Designing a minibinder for a Bacteroides leucine-rich repeat protein

The target is a leucine-rich repeat domain-containing protein, or possibly one domain of it, from the gut bacterium Bacteroides thetaiotaomicron. The site lies at the C-terminal end of the sequence shown, on a short strand and its surrounding loops.

Target: MDIPGSVTDLGKNTEVSTSQYEGWVFENCTNLSTITLHEGLKKLYVSTFSRCGVVSINIPTTVTDIPDYAFQECQNLERVTWHNGITQIGEAAFLRCRSLKAITIPTGVTVLRNNLFDECANLQYVTLHHNITEIQVRAFT

Starting binder: MKRKIYKYELVDSDGNVVDEVTAEEVSDKIVLISYGGKILHVEIPVDEYLEFLKKVFKKYKLVLVEVEE

Predicted structure:
């Protein structure tokens, strides 16, 4: 797996190799506004981008699981571009994404888990598909 | 097409009203559901949305309390 060549500032932790990443590489990178994830990326880990300063993120088609807390407190995140091959979105994956205004749930996701968009104060529109079977506690508080 | 707005209360096993959900029939294939202060845009046949709500909110009883035209 490759670190995106467009990454110019990861804050204080810019030297971490994603080939050795085990779930904490970009946590607290509040000054990181852009990151490119390449199609070779297979896996994100718990809290990969927690408290990250990214404005937008593009999820590669090779990633099918968004883990727990992956984008927790990404307060500048305005846009998530992803694909219908995603089958799992973890608990609180977008907790306190205060700049997120709209999102489309991948057609492969059937459960909206606990706290998924909790405290997303500006989120107004969520596009769902009819195969959703459960909306869990505080998914949209 | 005439659009109707249905308001349901979510009632728990103790008989308490704990939340509400509204459904607006936009077309034969699209229902807008208001829940938790969000608009949930669902592409679903208008004759199937109630079964969808019952499935999604299966912990509760849905009680129709209002219809607006």

The binder has 69 residues, so any higher number belongs to the target. Its fourth strand pairs with the target strand around Y125, V126 and T127, while its helix lies against target H130, I132, T133 and I135. All structures and binding effects here are computed estimates that only experiments could confirm. Each design is built from and compared with the baseline, the best binder so far.

1. Let's talk about I44T/V56Q. Loop residue I44 rests against target H130, and V56, in the helix, meets I132, T133 and I135. The pair is predicted to hurt binding, and the baseline stays. The model cannot place this binder reliably. Both replacements make a greasy contact more polar, which may be the trouble, but their effects cannot be separated.

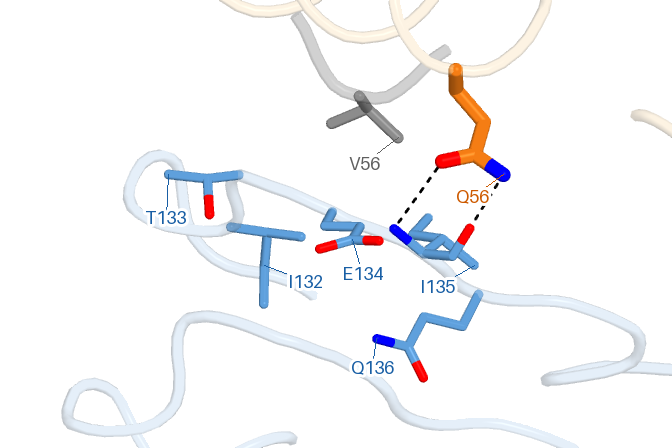
V56Q beside target I132, T133 and I135, with the old side chain gray, the new one orange and the target's residues blue. Here and below, any dashes link polar atoms that lie close in one sampled model; some don't hold up in repeat predictions, and the text doesn't count them.

2. In L40V/F52L, both side chains shrink. L40, on the pairing strand, touches target V126, L128 and F140, while F52, in the helix, touches H130 and I132. The complex is likely looser than with the baseline, so neither replacement is kept. Its arrangement is uncertain, and the smaller residues may leave gaps at either position.

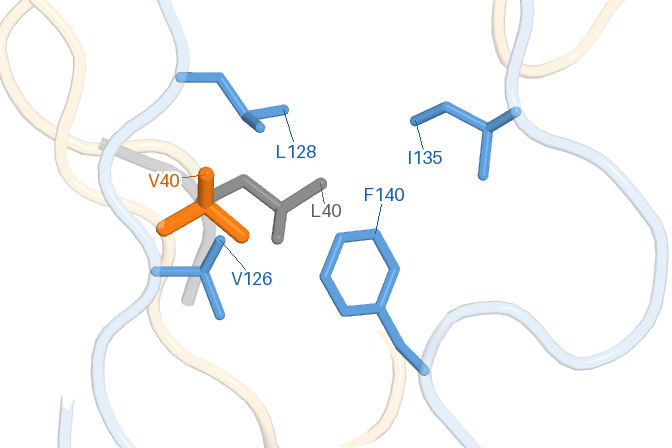
L40V with target V126, L128, I135 and F140.

3. H41E changes a strand residue whose backbone hydrogen-bonds to the backbones of target V126 and L128. Against the baseline, it is predicted to make a better binder, and E41 is carried forward. Glutamate keeps the same bonds and adds no contact, so the contacts do not explain the gain.

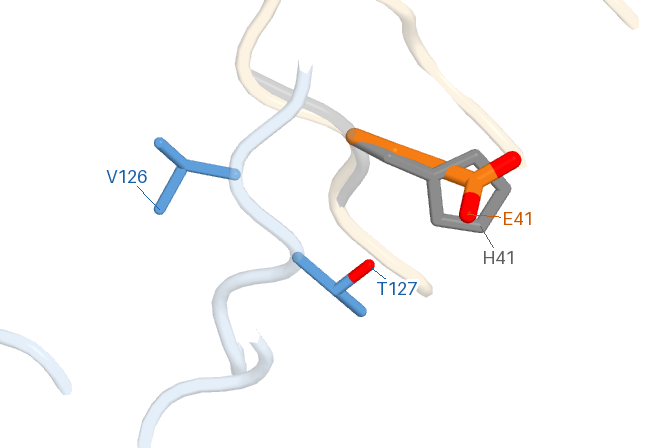
H41E next to target V126 and T127.

4. V56E puts an acid where valine now nestles against target I132 and I135. According to the prediction, this variant binds far worse than the baseline, and V56 stays. No dependable binding geometry emerges. A charge between isoleucines would give up water with little in return, and the earlier glutamine design also fits a preference for a nonpolar residue here.

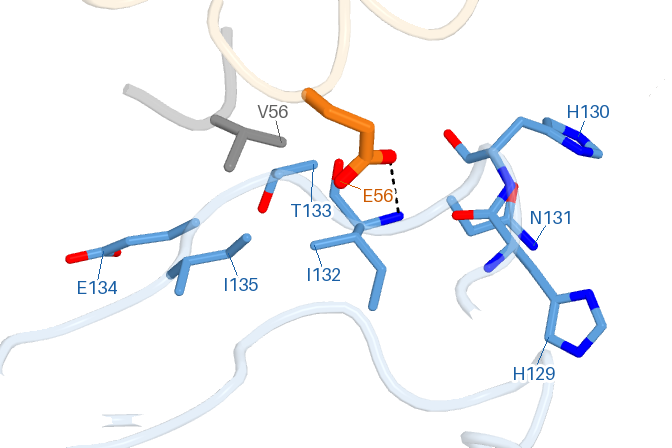
V56E near target I132, T133, E134 and I135.

5. Now consider L40A, which trims the leucine touching target V126, L128 and F140 to a methyl group. It is predicted to hurt binding greatly and is dropped. The model no longer settles on a complex, probably because alanine cannot fill the space among these hydrophobic residues.

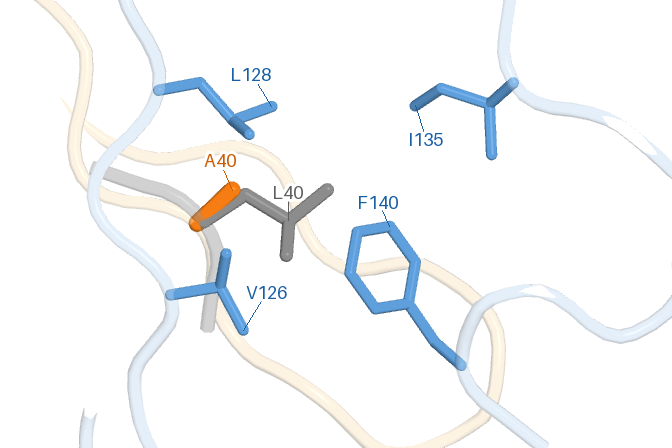
L40A with target V126, L128, I135 and F140.

6. L40Y/F52W enlarges both the leucine against target V126, L128 and F140 and the phenylalanine against H130 and I132. The resulting complex is likely far looser, and the baseline holds. With no trustworthy placement to inspect, crowding is a plausible cause, though either new ring could be responsible.

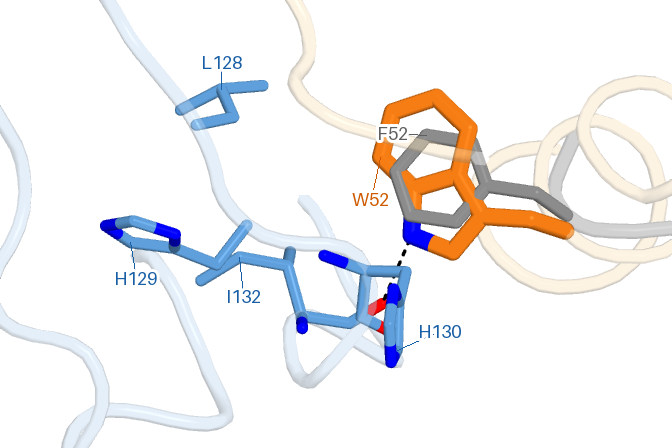
F52W beside target L128, H129, H130 and I132.

7. L40E/I44K introduces charges at two nonpolar contacts, L40 with target V126, L128 and F140, and I44 with H130. Against the baseline, it is predicted to make a much poorer binder and is set aside. The binder's position is again unresolved. Burying glutamate among hydrophobic residues would be costly, but the lysine may contribute too.

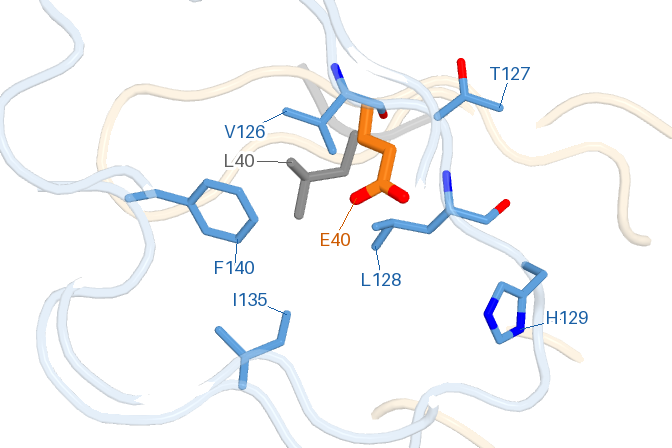
L40E, overlaid on the baseline pose, with target V126, L128, I135 and F140.

8. E43W replaces a glutamate near the end of the pairing strand, whose backbone hydrogen-bonds to target H130. According to the prediction, the variant binds worse than the baseline, so E43 remains. Tryptophan leans on T127 and makes a backbone bond with L128, but the link to H130 disappears. The bulky ring may shift this end of the strand unfavorably.

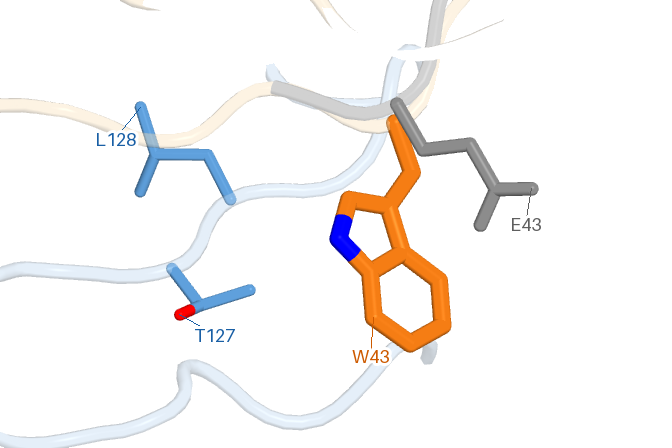
E43W alongside target T127 and L128.

9. Let's look at G36K, in the loop before the pairing strand, where glycine only grazes target F140. It is predicted to help binding, and K36 joins the baseline. Lysine makes fuller contact with F140, and its long hydrocarbon stem probably covers part of the ring while the charged tip stays in water.

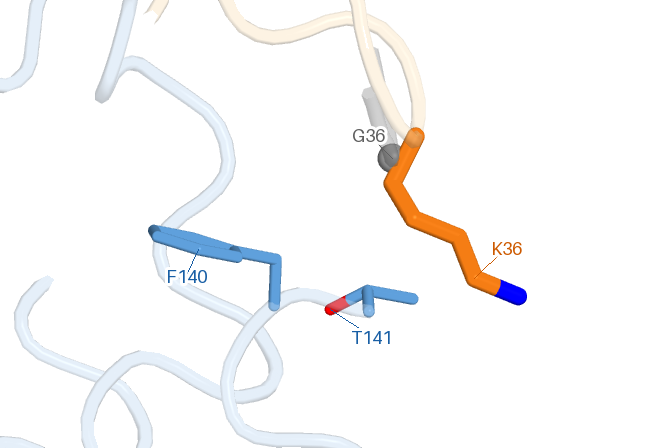
G36K beside target F140 and T141.

10. E41D/I44L shortens the acid whose backbone pairs with target V126 and L128, and reshapes the side chain against H130. The complex is likely looser than with the baseline, and both replacements are discarded. D41 keeps the pairing and touches T127, while L44 hardly reaches H130. Binder K55, V56 and F57 gain contacts around I132 and I135, but L40 loses V126, F52 loses I132, and K38 loses its bond to C120. The binder seems to shift at the expense of its central packing, through either replacement or both.

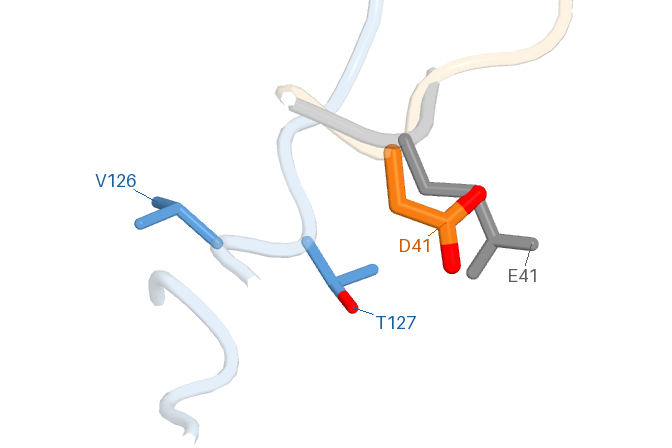
E41D next to target V126 and T127.

11. E43D/E66G shortens E43, which at this point only brushes target L128 and H130, and removes a side chain on the fifth strand that has no lasting target contact. The pair is predicted to leave binding about unchanged, so the baseline stays. D43 touches H129 and hydrogen-bonds to it and to the H130 backbone, while G66 stays clear of the target. The new bonds may merely replace bonds to water, or G66 may offset them.

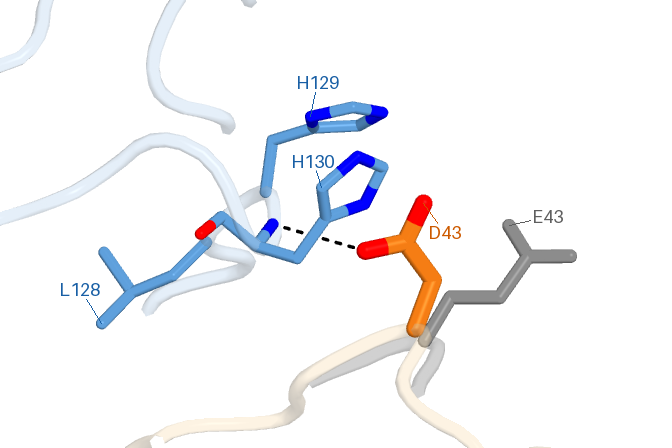
E43D with target L128, H129 and H130.

12. Y49S/V65I alters a residue in the helix and another on the fifth strand, neither in steady contact with the target. According to the prediction, the variant binds better than the baseline, and both replacements are kept. The new residues make no steady contact either. An effect on the binder's own fold is possible, but the interface offers no explanation, and neither can be credited alone.

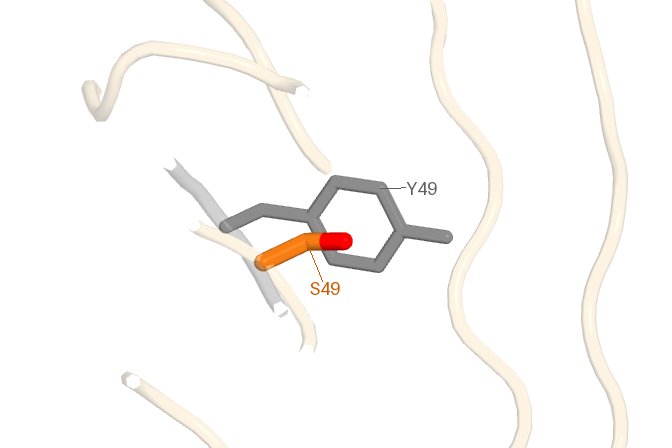
Y49S, with no target residue close enough to be drawn.

13. Take V42I, which adds a carbon to a strand residue now lying against target L128 and H129. It is predicted to make little difference to binding, and V42 stays. Isoleucine touches the same residues, suggesting that there is room for the extra carbon but little for it to gain.

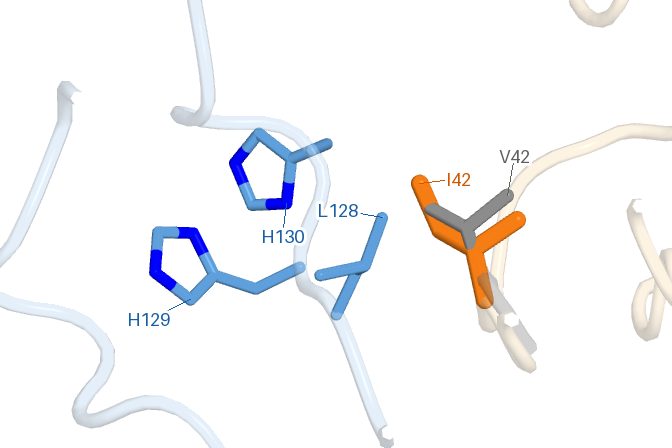
V42I with target L128, H129 and H130.

14. L40F swaps the leucine among target V126, L128 and F140 for an aromatic ring. The complex is likely looser than with the baseline, so leucine is retained. F40 reaches the same partners, but binder Y35 loses F140 and K38 loses its bond to the C120 backbone. The larger ring appears to fit only by displacing its neighbors.

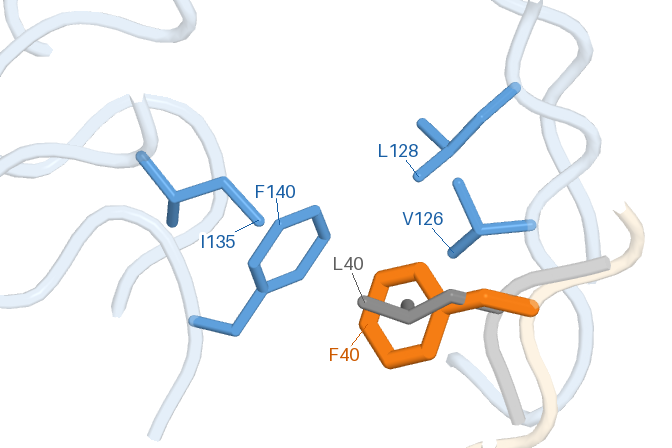
L40F among target V126, L128, I135 and F140.

15. K38I changes a lysine at the start of the pairing strand that lies against target L123 and F140 and hydrogen-bonds to the backbones of C120 and L123. Against the baseline, it is predicted to make a better binder, and I38 is adopted. Isoleucine gives up the hydrogen bonds and keeps the packing. A nonpolar, strand-favoring residue probably suits this greasy spot better than a partly buried charge.

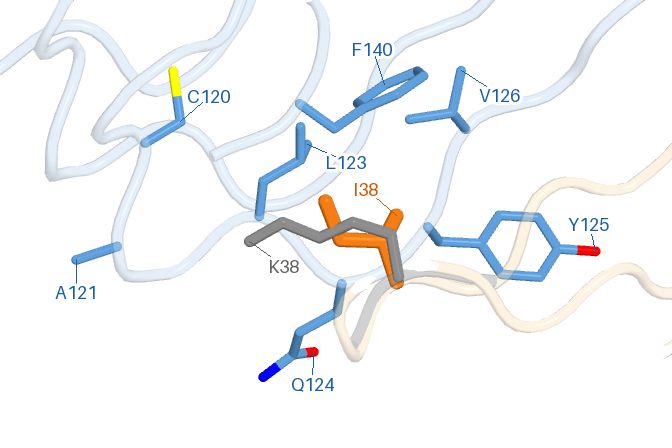
K38I with target C120, L123, V126 and F140.

16. L40V, this time alone, shortens the leucine that spans target V126, L128 and F140. According to the prediction, the variant binds far worse than the baseline, and L40 stays. Valine reaches only L128. Binder I38 picks up V126, but K55 loses its bond to the I132 backbone. Like alanine, valine seems too short to fill this space.

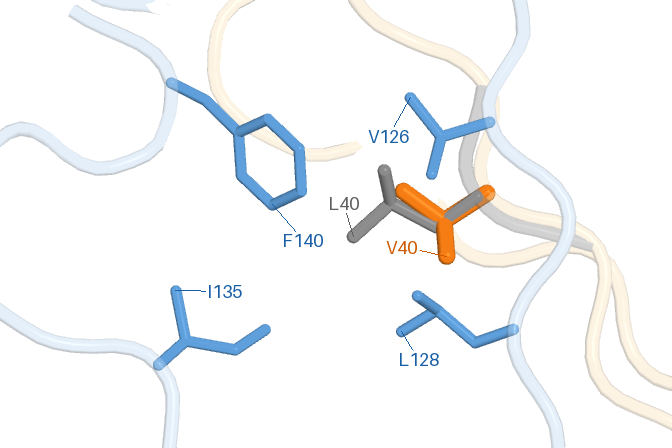
L40V among target V126, L128, I135 and F140.

17. Let's turn to E43D/K55R. E43 skims target L128 and H130, while K55, in the helix, touches T133 and hydrogen-bonds to the backbones of H130 and I132. The pair is predicted to leave binding about the same and is not kept. D43 bonds to the H130 backbone, and R55 reproduces the lysine's contacts, so either basic residue seems able to serve.

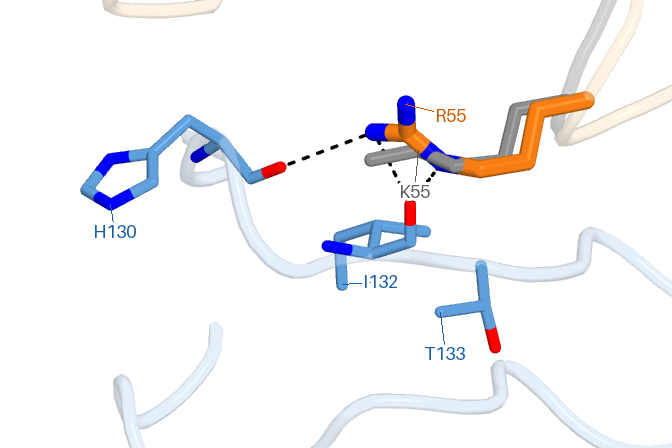
K55R with target H130, I132 and T133.

The best binder overall comes from design 15 and carries G36K/K38I/H41E/Y49S/V65I. It is predicted to bind far better than the starting binder, with a confidently modelled interface.

Final binder: MKRKIYKYELVDSDGNVVDEVTAEEVSDKIVLISYKGIILEVEIPVDESLEFLKKVFKKYKLVLIEVEE

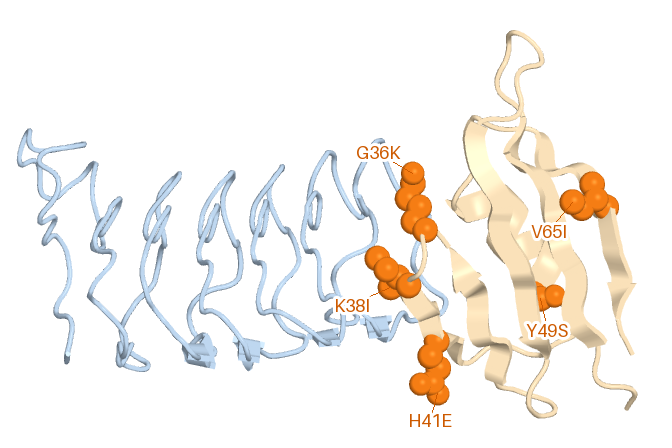
The whole final complex, with the target pale blue, the binder pale orange and the side chains that differ from the start as orange spheres.

For this target, the predictions favor a binder strand that pairs through I39 and E41 with the backbone of target Q124, V126 and L128, supported by well-fitted hydrophobic side chains. Position 40 prefers leucine, as every smaller, aromatic or charged alternative tried belongs to a design predicted to bind worse. Target F140 is best surrounded by Y35, a lysine at 36, an isoleucine at 38 and L40. Position 42 accepts valine or isoleucine.

Farther along, the predictions favor keeping I44 against target H130, F52 against H130 and I132, and a nonpolar V56 against I132 and I135, although 44 and 52 are only ever changed alongside other positions. Lysine or arginine at 55 can bond to the target backbone. Glutamate at 41 and the S49/I65 pair are also favored, for reasons the contacts leave open. The things to avoid are charge at 40 or 56, tryptophan at 43, and any change that gains contacts at the edge while loosening the hydrophobic center.